The binder covered a largely helical surface on a MerR family transcriptional regulator from Lachnospiraceae. A patch of leucine, isoleucine and phenylalanine side chains lay between a short strand and an exposed loop, with charged residues around its edges.

Target sequence: MNRKNYLYSSGEFAKLTGVNKRTLHYYNEIGLFRPEIIGENGYHYYTCFQFTELELILTLRKIGLSIDEIKDYSSRPSDESFTEMMTKNKHPPA

Starting nanobody (VHH), numbered sequentially along the chain: QVQLVESGGGLVQAGGSLRLSCTASGRTSSTYTMAWFRQAPGKERDRVSAIRLSSGGTWYHDSVKGRFTISRDNAKNTVYLQMNSLKPEDTAVYYCAASDSPSLFLFQFYDYWGQGTQVTVSS

Structure prediction before any mutation:
């Protein structure tokens, strides 16, 4: 297993995730999903850990959560927020 | 199994700075992320910043981005929150939290919590 944490520019991360670069920049601008590393050169990078986090955000959007709901959930303790989110967002047709 | 002790809180004038510390002890080898939360009277507890201990990746709430910096010293099992350009709205009890989950952004399950340290910013 590779022990290095590879760093990805927004362009590289967009290419690997299939999410266009404009969407990544928008998510960064509004604070929904941001690159987690500032490199020694001052540039911002995504890490390999963020692939799964982006997939989760996209999934939550597909099931109907708003950007504001996802942001609110991300800033509260998960046990409380997760239970509340699951209760509010159960989908009877599913 | 993990104990967290915060320090560094206090009273400071608006525009000033404080540095919070959180030292973890006990069975820390399974701890993957650490975070700072804050709770003002009458408000919900909000995550201020977080760090993934393995990669050094960080997360910041919009209200503190550019003013606060989270960092780590793995040798001391300590995480720091450098708080600059403090505002009265930053007044809260600040809590350190730690998680056995590697998630930094969503579904952040925090298994361990400190008792909190008061930060008061006067105008």
């Amino acid at each position: 297993m590779n022990r290095k944490n590879y760093l990805y520019s927004s362009g590289e991360f967009a290419k690997l995730t299939g999410v266009n670069k404009r969407t990544l920049h928008y998510y960064n601008e509004i604070g929904l999903f941001r690159p987690e590393i500032i490199g020694e050169n001052g540039y911002h990078y995504y890490t390999c850990f963020q692939f799964t986090e982006l997939e989760l955000i996209l999934t939550l959007r597909k099931i109907g959560l708003s950007i504001d709901e996802i942001k609110d959930y991300s800033s509260r303790p998960s046990d409380e927020s997760f239970t509340e989110m699951m209760t509010k967002n159960k989908h009877p047709p599913a | 199994q993990v104990q967290l002790v915060e320090s560094g809180g206090g009273l400071v004038q608006a525009g000033g700075s404080l540095r919070l510390s959180c030292t973890a002890s006990g069975r820390t080898s399974s701890t993957y992320t650490m975070a700072w939360f804050r709770q003002a009277p009458g408000k919900e507890r909000d995550r201020v910043s977080a760090i993934r201990l393995s990669s050094g990746g960080t997360w910041y709430h919009d209200s503190v981005k550019g003013r606060f910096t989270i960092s780590r010293d793995n040798a001391k099992n300590t995480v720091y929150l450098q708080m600059n350009s403090l505002k009265p709205e930053d007044t809260a009890v600040y809590y350190c939290a730690a998680s056995d989950s590697p998630s930094l952004f969503l579904f952040q399950f925090y298994d361990y919590w400190g008792q909190g340290t008061q930060v008061t910013v006067s105008s």

At the start, the binder's CDR3 lay over the hydrophobic patch, CDR2 met the strand at target Glu36, and framework residues lined the stretch from target Ser74 to Pro77. All structures and binding changes described here were computed, not observed in experiments. Each variant was made from, and compared with, the best design so far, called the reference. Mutations are always in the binder.

## Variant 1

Arg52Lys, Ser54Ala and Ser103Gly together scored far below the starting design. In CDR2, Arg52 had formed salt bridges with target Glu36 and Glu53 and rested against Phe49. Ser54 and the CDR3 residue Ser103 had only grazed the target. The variant could not be placed reliably, but Arg52 had the most to lose.

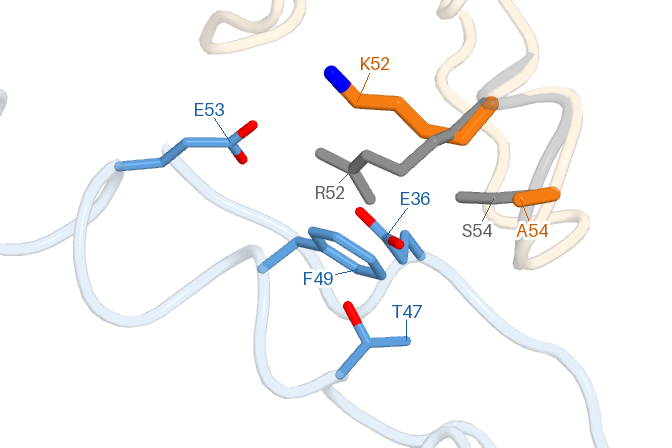
Arg52Lys and Ser54Ala laid onto the reference pose near target Glu36, Phe49 and Glu53, with old side chains gray, new ones orange and target residues blue. These views use one predicted model apiece and draw its polar contacts as dashes; the text follows the consensus of the predictions, so the two can differ.

## Variant 2

Combining Arg52Lys with Phe105Tyr and Phe107Tyr gave a large predicted loss. In CDR3, Phe105 had sat among target Leu32, Phe33, Glu53, Ile57 and Ser74, and Phe107 against Leu56, Phe82 and Met85. No dependable complex emerged, so the added hydroxyls could not be judged apart from the lysine.

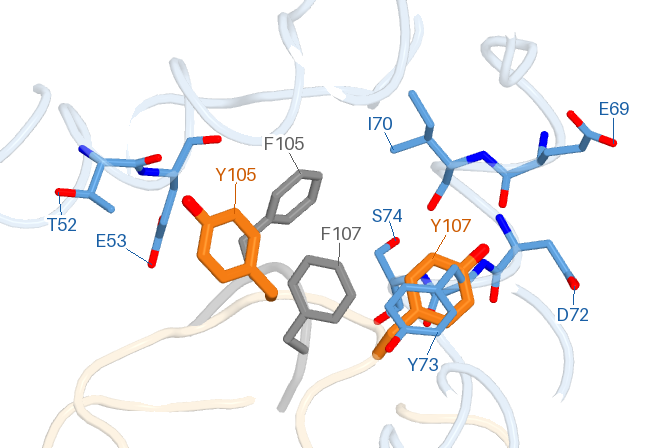
Phe105Tyr and Phe107Tyr laid onto the reference pose, with target Glu53, Ile70, Tyr73 and Ser74.

## Variant 3

With Leu104Ile and Gln108Val, the modelled interaction got much weaker. Leu104 had touched target Glu36 and hydrogen-bonded through its backbone to Glu53, while the backbone of Gln108 bonded to Ser78. Both replacements branch close to the main chain and might have altered the shape of CDR3, but the uncertain pose left their roles unresolved.

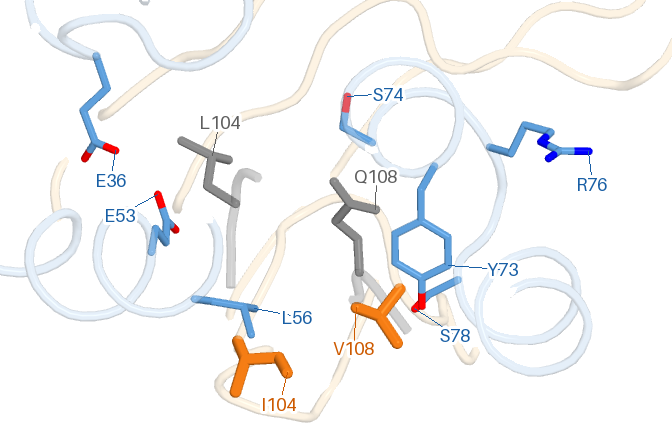
Leu104Ile and Gln108Val overlaid on the reference pose beside target Glu36, Glu53 and Ser78.

## Variant 4

Arg52Lys alone was predicted to bind far more weakly. Lysine kept the positive charge, yet no convincing pose remained. Arginine's broad, flat guanidinium group can probably span target Glu36 and Glu53 while lying against Phe49, which lysine's single amino group cannot easily do. This mutation could by itself account for variants 1 and 2.

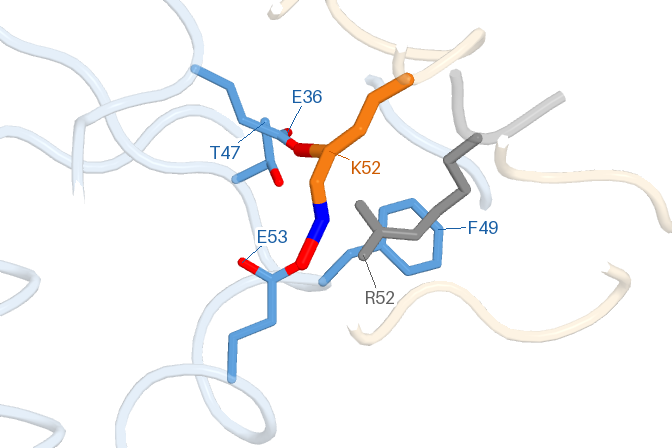
Arg52Lys among target Glu36, Thr47, Phe49 and Glu53.

## Variant 5

Arg52Phe, Ser55Tyr and Phe109Tyr were expected to reduce affinity sharply. Phenylalanine offered no charge to the glutamates, and a bulky ring replaced Ser55, which had hydrogen-bonded to target Glu36. Phe109 had lain against Ser78 and Asp79. The binding mode became uncertain, plausibly through the loss of arginine alone.

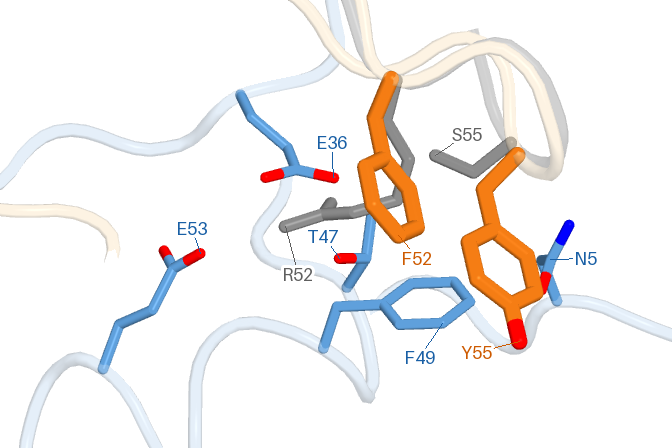
Arg52Phe and Ser55Tyr laid onto the reference pose near target Glu36, Phe49 and Glu53.

## Variant 6

The pair Gln108Glu and Phe109Tyr scored far below the reference. Both positions had adjoined target Ser78, and Phe109 also touched Asp79. A new negative charge near that aspartate may have been unfavorable, although neither mutation was isolated and the complex was too uncertain to show it.

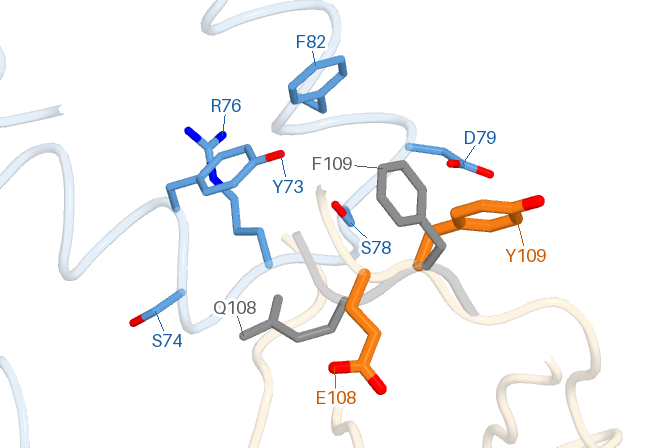
Gln108Glu and Phe109Tyr overlaid on the reference pose by target Arg76, Ser78, Asp79 and Phe82.

## Variant 7

Leu106Ile, Gln108Val and Asp111Ser together gave a predicted gain. Leu106 had contacted target Leu56, Ile57 and Ser74. Isoleucine kept the first two, exchanged Ser74 for Leu60 and added a backbone hydrogen bond to Glu53. Val108 gave up the bonds to Ser78, and position 111 made no lasting contact before or after. Nearby, binder Phe105 moved from Ile57 and Ser74 toward Arg34 and Glu36.

A better hydrophobic fit at 106 was a plausible cause, though it was not tested separately. Valine at 108, also present in variant 3, was evidently tolerable in this setting. All three mutations were carried forward.

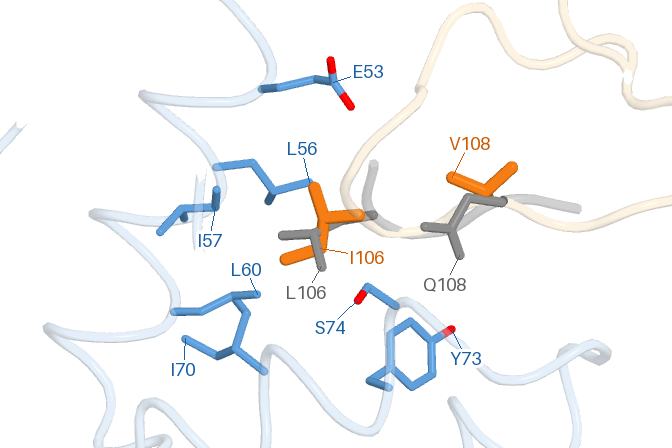
Leu106Ile and Gln108Val with target Glu53, Leu56, Ile57, Leu60 and Tyr73.

## Variant 8

Arg52Asn with Ile106Thr made the modelled interaction far weaker than in the new reference. Asparagine is short and neutral, a poor substitute between two glutamates, and threonine brought a hydroxyl to the position facing target Leu56, Ile57 and Leu60. Either could explain why no clear pose was found.

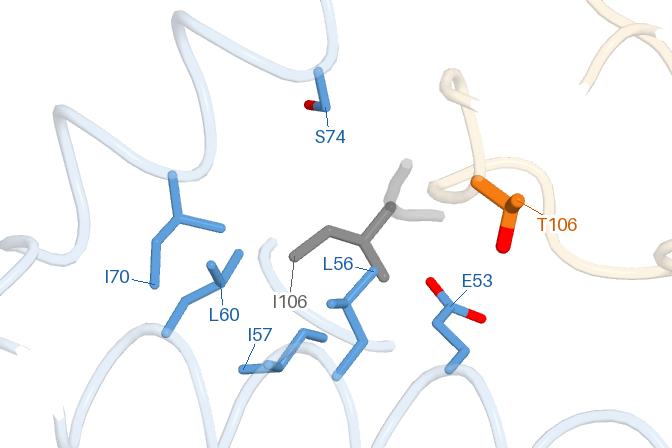
Ile106Thr beside target Leu56, Ile57 and Leu60.

## Variant 9

A large predicted loss followed Gly56Pro, Phe105Arg and Tyr110Phe. Gly56 had only brushed target Ile37, and Tyr110 had no persistent contact. Phe105 had nestled against Phe33, Arg34, Glu36 and Glu53. Arginine there removed an aromatic ring and put a positive charge near Arg34, while proline may have strained CDR2. With the placement unreliable, both explanations remained tentative.

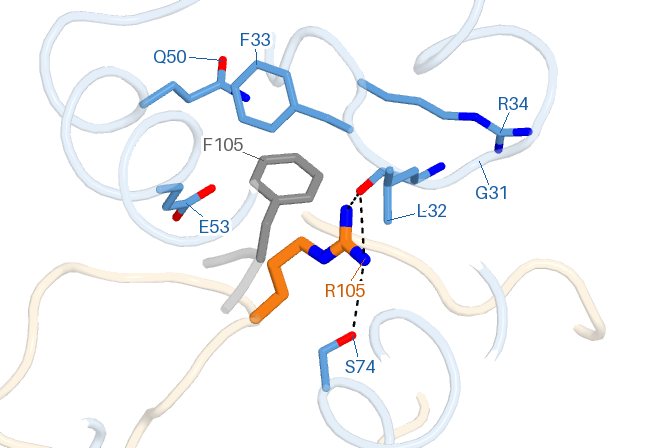
Phe105Arg near target Phe33, Arg34 and Glu53.

## Variant 10

The variant carrying Arg52Asn and Phe107Leu was predicted to bind much more weakly. Phe107 had filled a hydrophobic site formed by target Leu56, Leu60, Tyr73, Phe82 and Met85. The smaller leucine might have underfilled it, but the missing arginine could equally explain the lack of a settled pose.

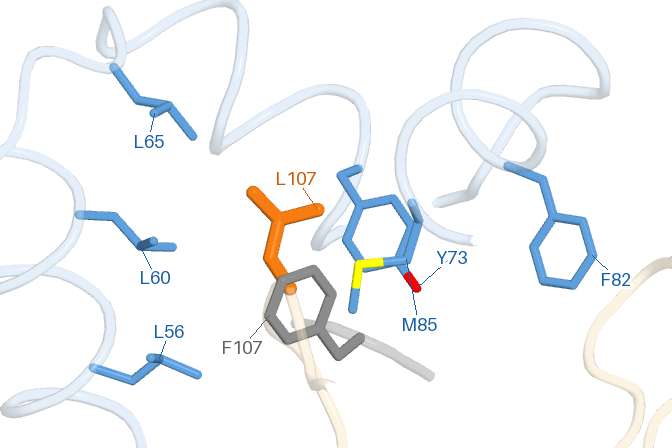
Phe107Leu among target Leu56, Leu60, Tyr73, Phe82 and Met85.

## Variant 11

Gly57Ser and Leu104Thr scored below the reference. Both made new contacts: Ser57 hydrogen-bonded to the backbone of target Glu36, which glycine had only skimmed, and Thr104 kept leucine's contacts while adding one with Gln50 and another hydrogen bond to Glu53.

However, the binder shifted. Its Pro102 reached target Phe49 and its Ile106 reached Phe33 and Ser74, but Arg52 lost the salt bridge to Glu53, and both Arg52 and Ser55 left Phe49. The new contacts apparently did not repay the disruption around the arginine.

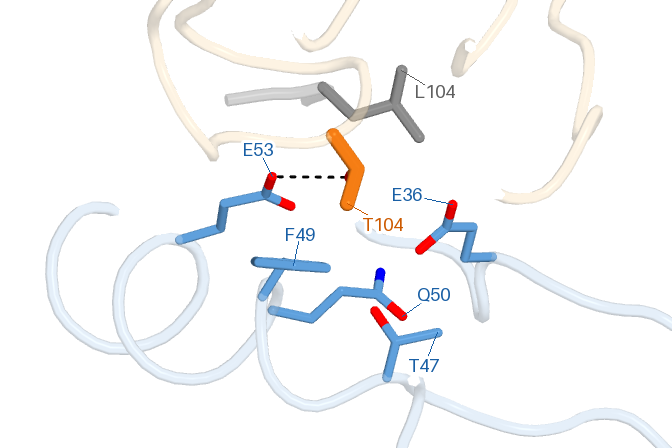
Leu104Thr with target Glu36, Gln50 and Glu53.

## Variant 12

Arg52Glu, Ser54Gly and Val108Asn were expected to reduce affinity greatly. The charge reversal set an acid against target Glu36 and Glu53, where repulsion was likely. Glycine removed the side chain with which Ser54 now touched Phe49, while Val108 had held no stable contact. No credible binding mode was obtained.

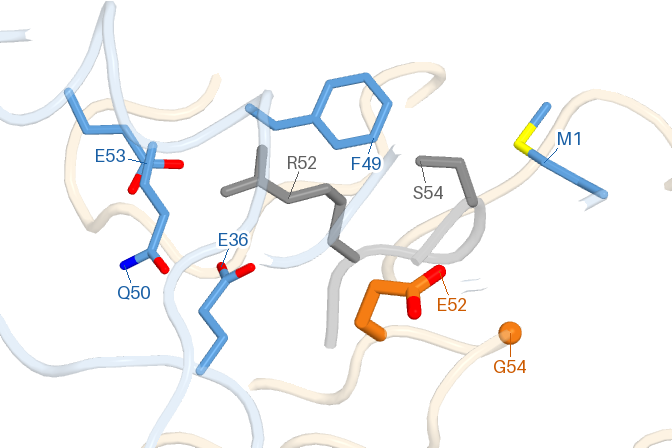
Arg52Glu and Ser54Gly near target Glu36, Phe49 and Glu53.

## Variant 13

With Gly57Thr, Ile106Leu and Phe109Lys, the design scored far below the reference and had no well-defined pose. Leucine at 106 had been accommodated in the starting design, so suspicion fell more on the other mutations. Threonine added bulk close to target Glu36 and Ile37, and lysine removed the ring lying on Ser78 and Asp79.

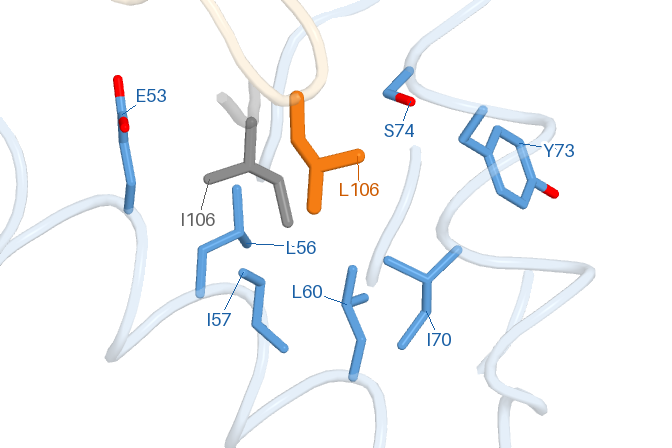
Ile106Leu beside target Leu56, Ile57, Leu60 and Ser74.

## Variant 14

Arg52Thr, Leu104Ile and Ile106Thr produced a large predicted loss. Threonine could not replace arginine's salt bridges at 52, and at 106 it made a hydrophobic contact residue more polar. Isoleucine at 104, next to target Glu36 and Glu53, again appeared in a design that could not be positioned with confidence, though its own effect remained unknown.

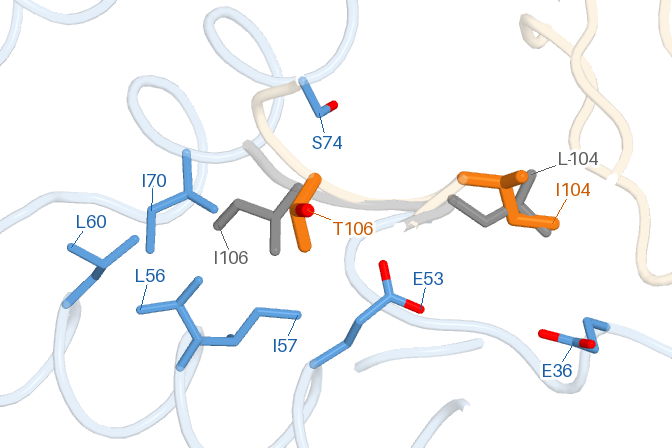
Leu104Ile and Ile106Thr laid onto the reference pose, with target Glu36, Glu53, Ile57 and Leu60.

## Variant 15

The modelled interaction weakened greatly with Phe107His and Phe109Gly. Histidine put a smaller, polar ring at the site bounded by target Leu56, Leu60 and Phe82, and glycine left nothing to cover Ser78 and Asp79. The pose became uncertain even with Arg52 intact, suggesting that at least one of these phenylalanines was important.

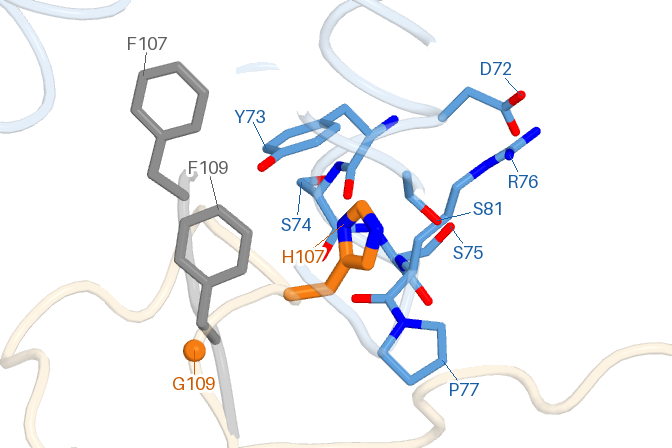
Phe107His and Phe109Gly overlaid on the reference pose near target Tyr73, Ser74, Arg76 and Pro77.

## Variant 16

Phe105Tyr alone was predicted to bind far more tightly. Tyrosine stayed against target Phe33 and Glu53 and regained the starting contact with Ile57. Where phenylalanine had merely touched Arg34, tyrosine hydrogen-bonded to its backbone, and the binder's own backbone at 105 gained a bond to Ser74. The site appeared to suit an aromatic ring with a polar tip.

Elsewhere, binder Val108 formed a backbone hydrogen bond to target Tyr73, His61 met Ser75, and Arg47 shifted its packing from Ser75 to Pro77. Positions 104 and 105 both lost touch with Glu36. In variant 2, Arg52Lys may have masked any benefit of this tyrosine. The mutation was retained.

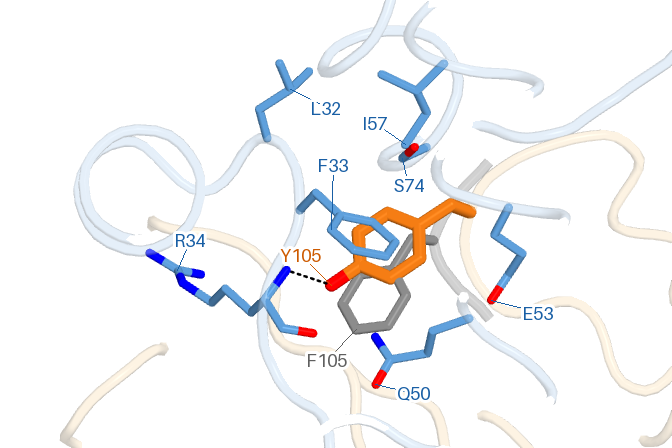
Phe105Tyr with target Phe33, Arg34, Glu53, Ile57 and Ser74.

## Variant 17

Thr31Ile in CDR1 and Asp100Thr in CDR3 were together expected to enhance affinity. Neither position made sustained contact with the target before or after, although binder Ser103 gained a hydrogen bond to target Glu53. An indirect effect on loop shape or charge was possible, but the contacts did not establish a cause. Both mutations joined the reference.

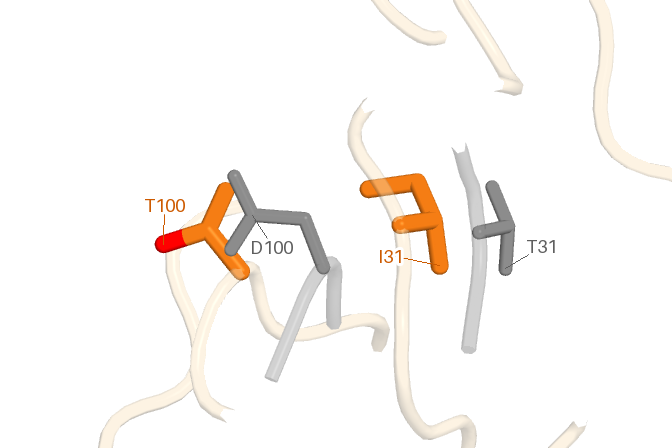
Thr31Ile and Asp100Thr, with no target residue close enough to be drawn.

## Variant 18

Leu104Pro, Ile106Val and Phe109His scored far below the reference. Proline lacks a backbone NH and constrains the chain, which may have disturbed the hydrogen bond from position 104 to target Glu53. Valine shortened the side chain touching Ile57 and Leu60, and histidine replaced the nonpolar ring on Ser78, Asp79 and Phe82. No trustworthy pose was available to separate these effects.

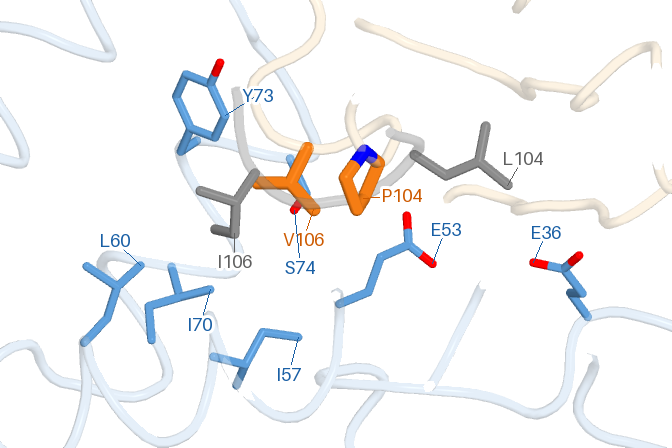
Leu104Pro and Ile106Val laid onto the reference pose near target Glu53, Ile57 and Leu60.

## The final design

The best design was variant 17, carrying Thr31Ile, Asp100Thr, Phe105Tyr, Leu106Ile, Gln108Val and Asp111Ser. It scored far above the start, and its interface was predicted with confidence.

Final sequence: QVQLVESGGGLVQAGGSLRLSCTASGRTSSIYTMAWFRQAPGKERDRVSAIRLSSGGTWYHDSVKGRFTISRDNAKNTVYLQMNSLKPEDTAVYYCAASTSPSLYIFVFYSYWGQGTQVTVSS

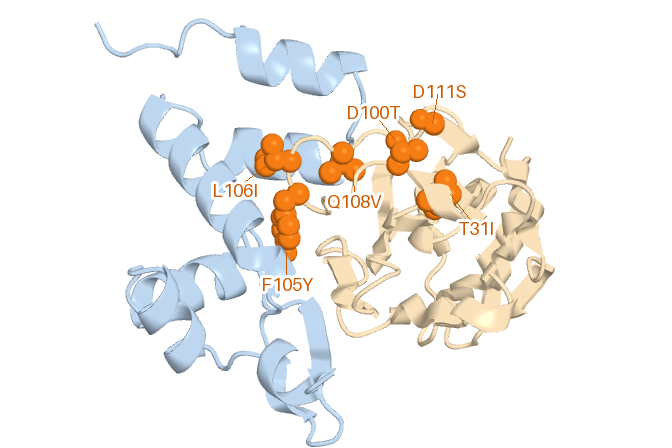
The whole final complex, with the target pale blue, the binder pale orange and side chains that differ from the start as orange spheres.

## What the predictions favor

The predictions favored arginine at binder position 52, bridging target Glu36 and Glu53 beside Phe49. Every variant replacing it brought a large predicted loss, even lysine alone. Tyrosine at 105 gave the clearest predicted gain, pairing ring contacts on target Phe33 and Ile57 with a hydrogen bond to the Arg34 backbone.

The rest of the CDR3 contact surface appeared to need hydrophobic side chains: Ile106 on target Ile57 and Leu60, Phe107 on Leu56 and Phe82, and Phe109 on Ser78, Asp79 and Phe82. Smaller or more polar replacements were disfavored, though only in combinations. Around this core, binder Ser55 and Thr58 hydrogen-bonded to target Glu36, and Ser103 and Leu104 to Glu53. In the framework, Glu44 and Asp46 paired with target Arg76, Asp62 paired with Arg34 and Lys71, and Arg47 bonded to the backbone at Ser74 and Ser75. These framework positions were never varied.

The predictions argued against replacing Arg52, stripping hydrophobic bulk from CDR3, or adding polar contacts that pull the arginine away from its partners.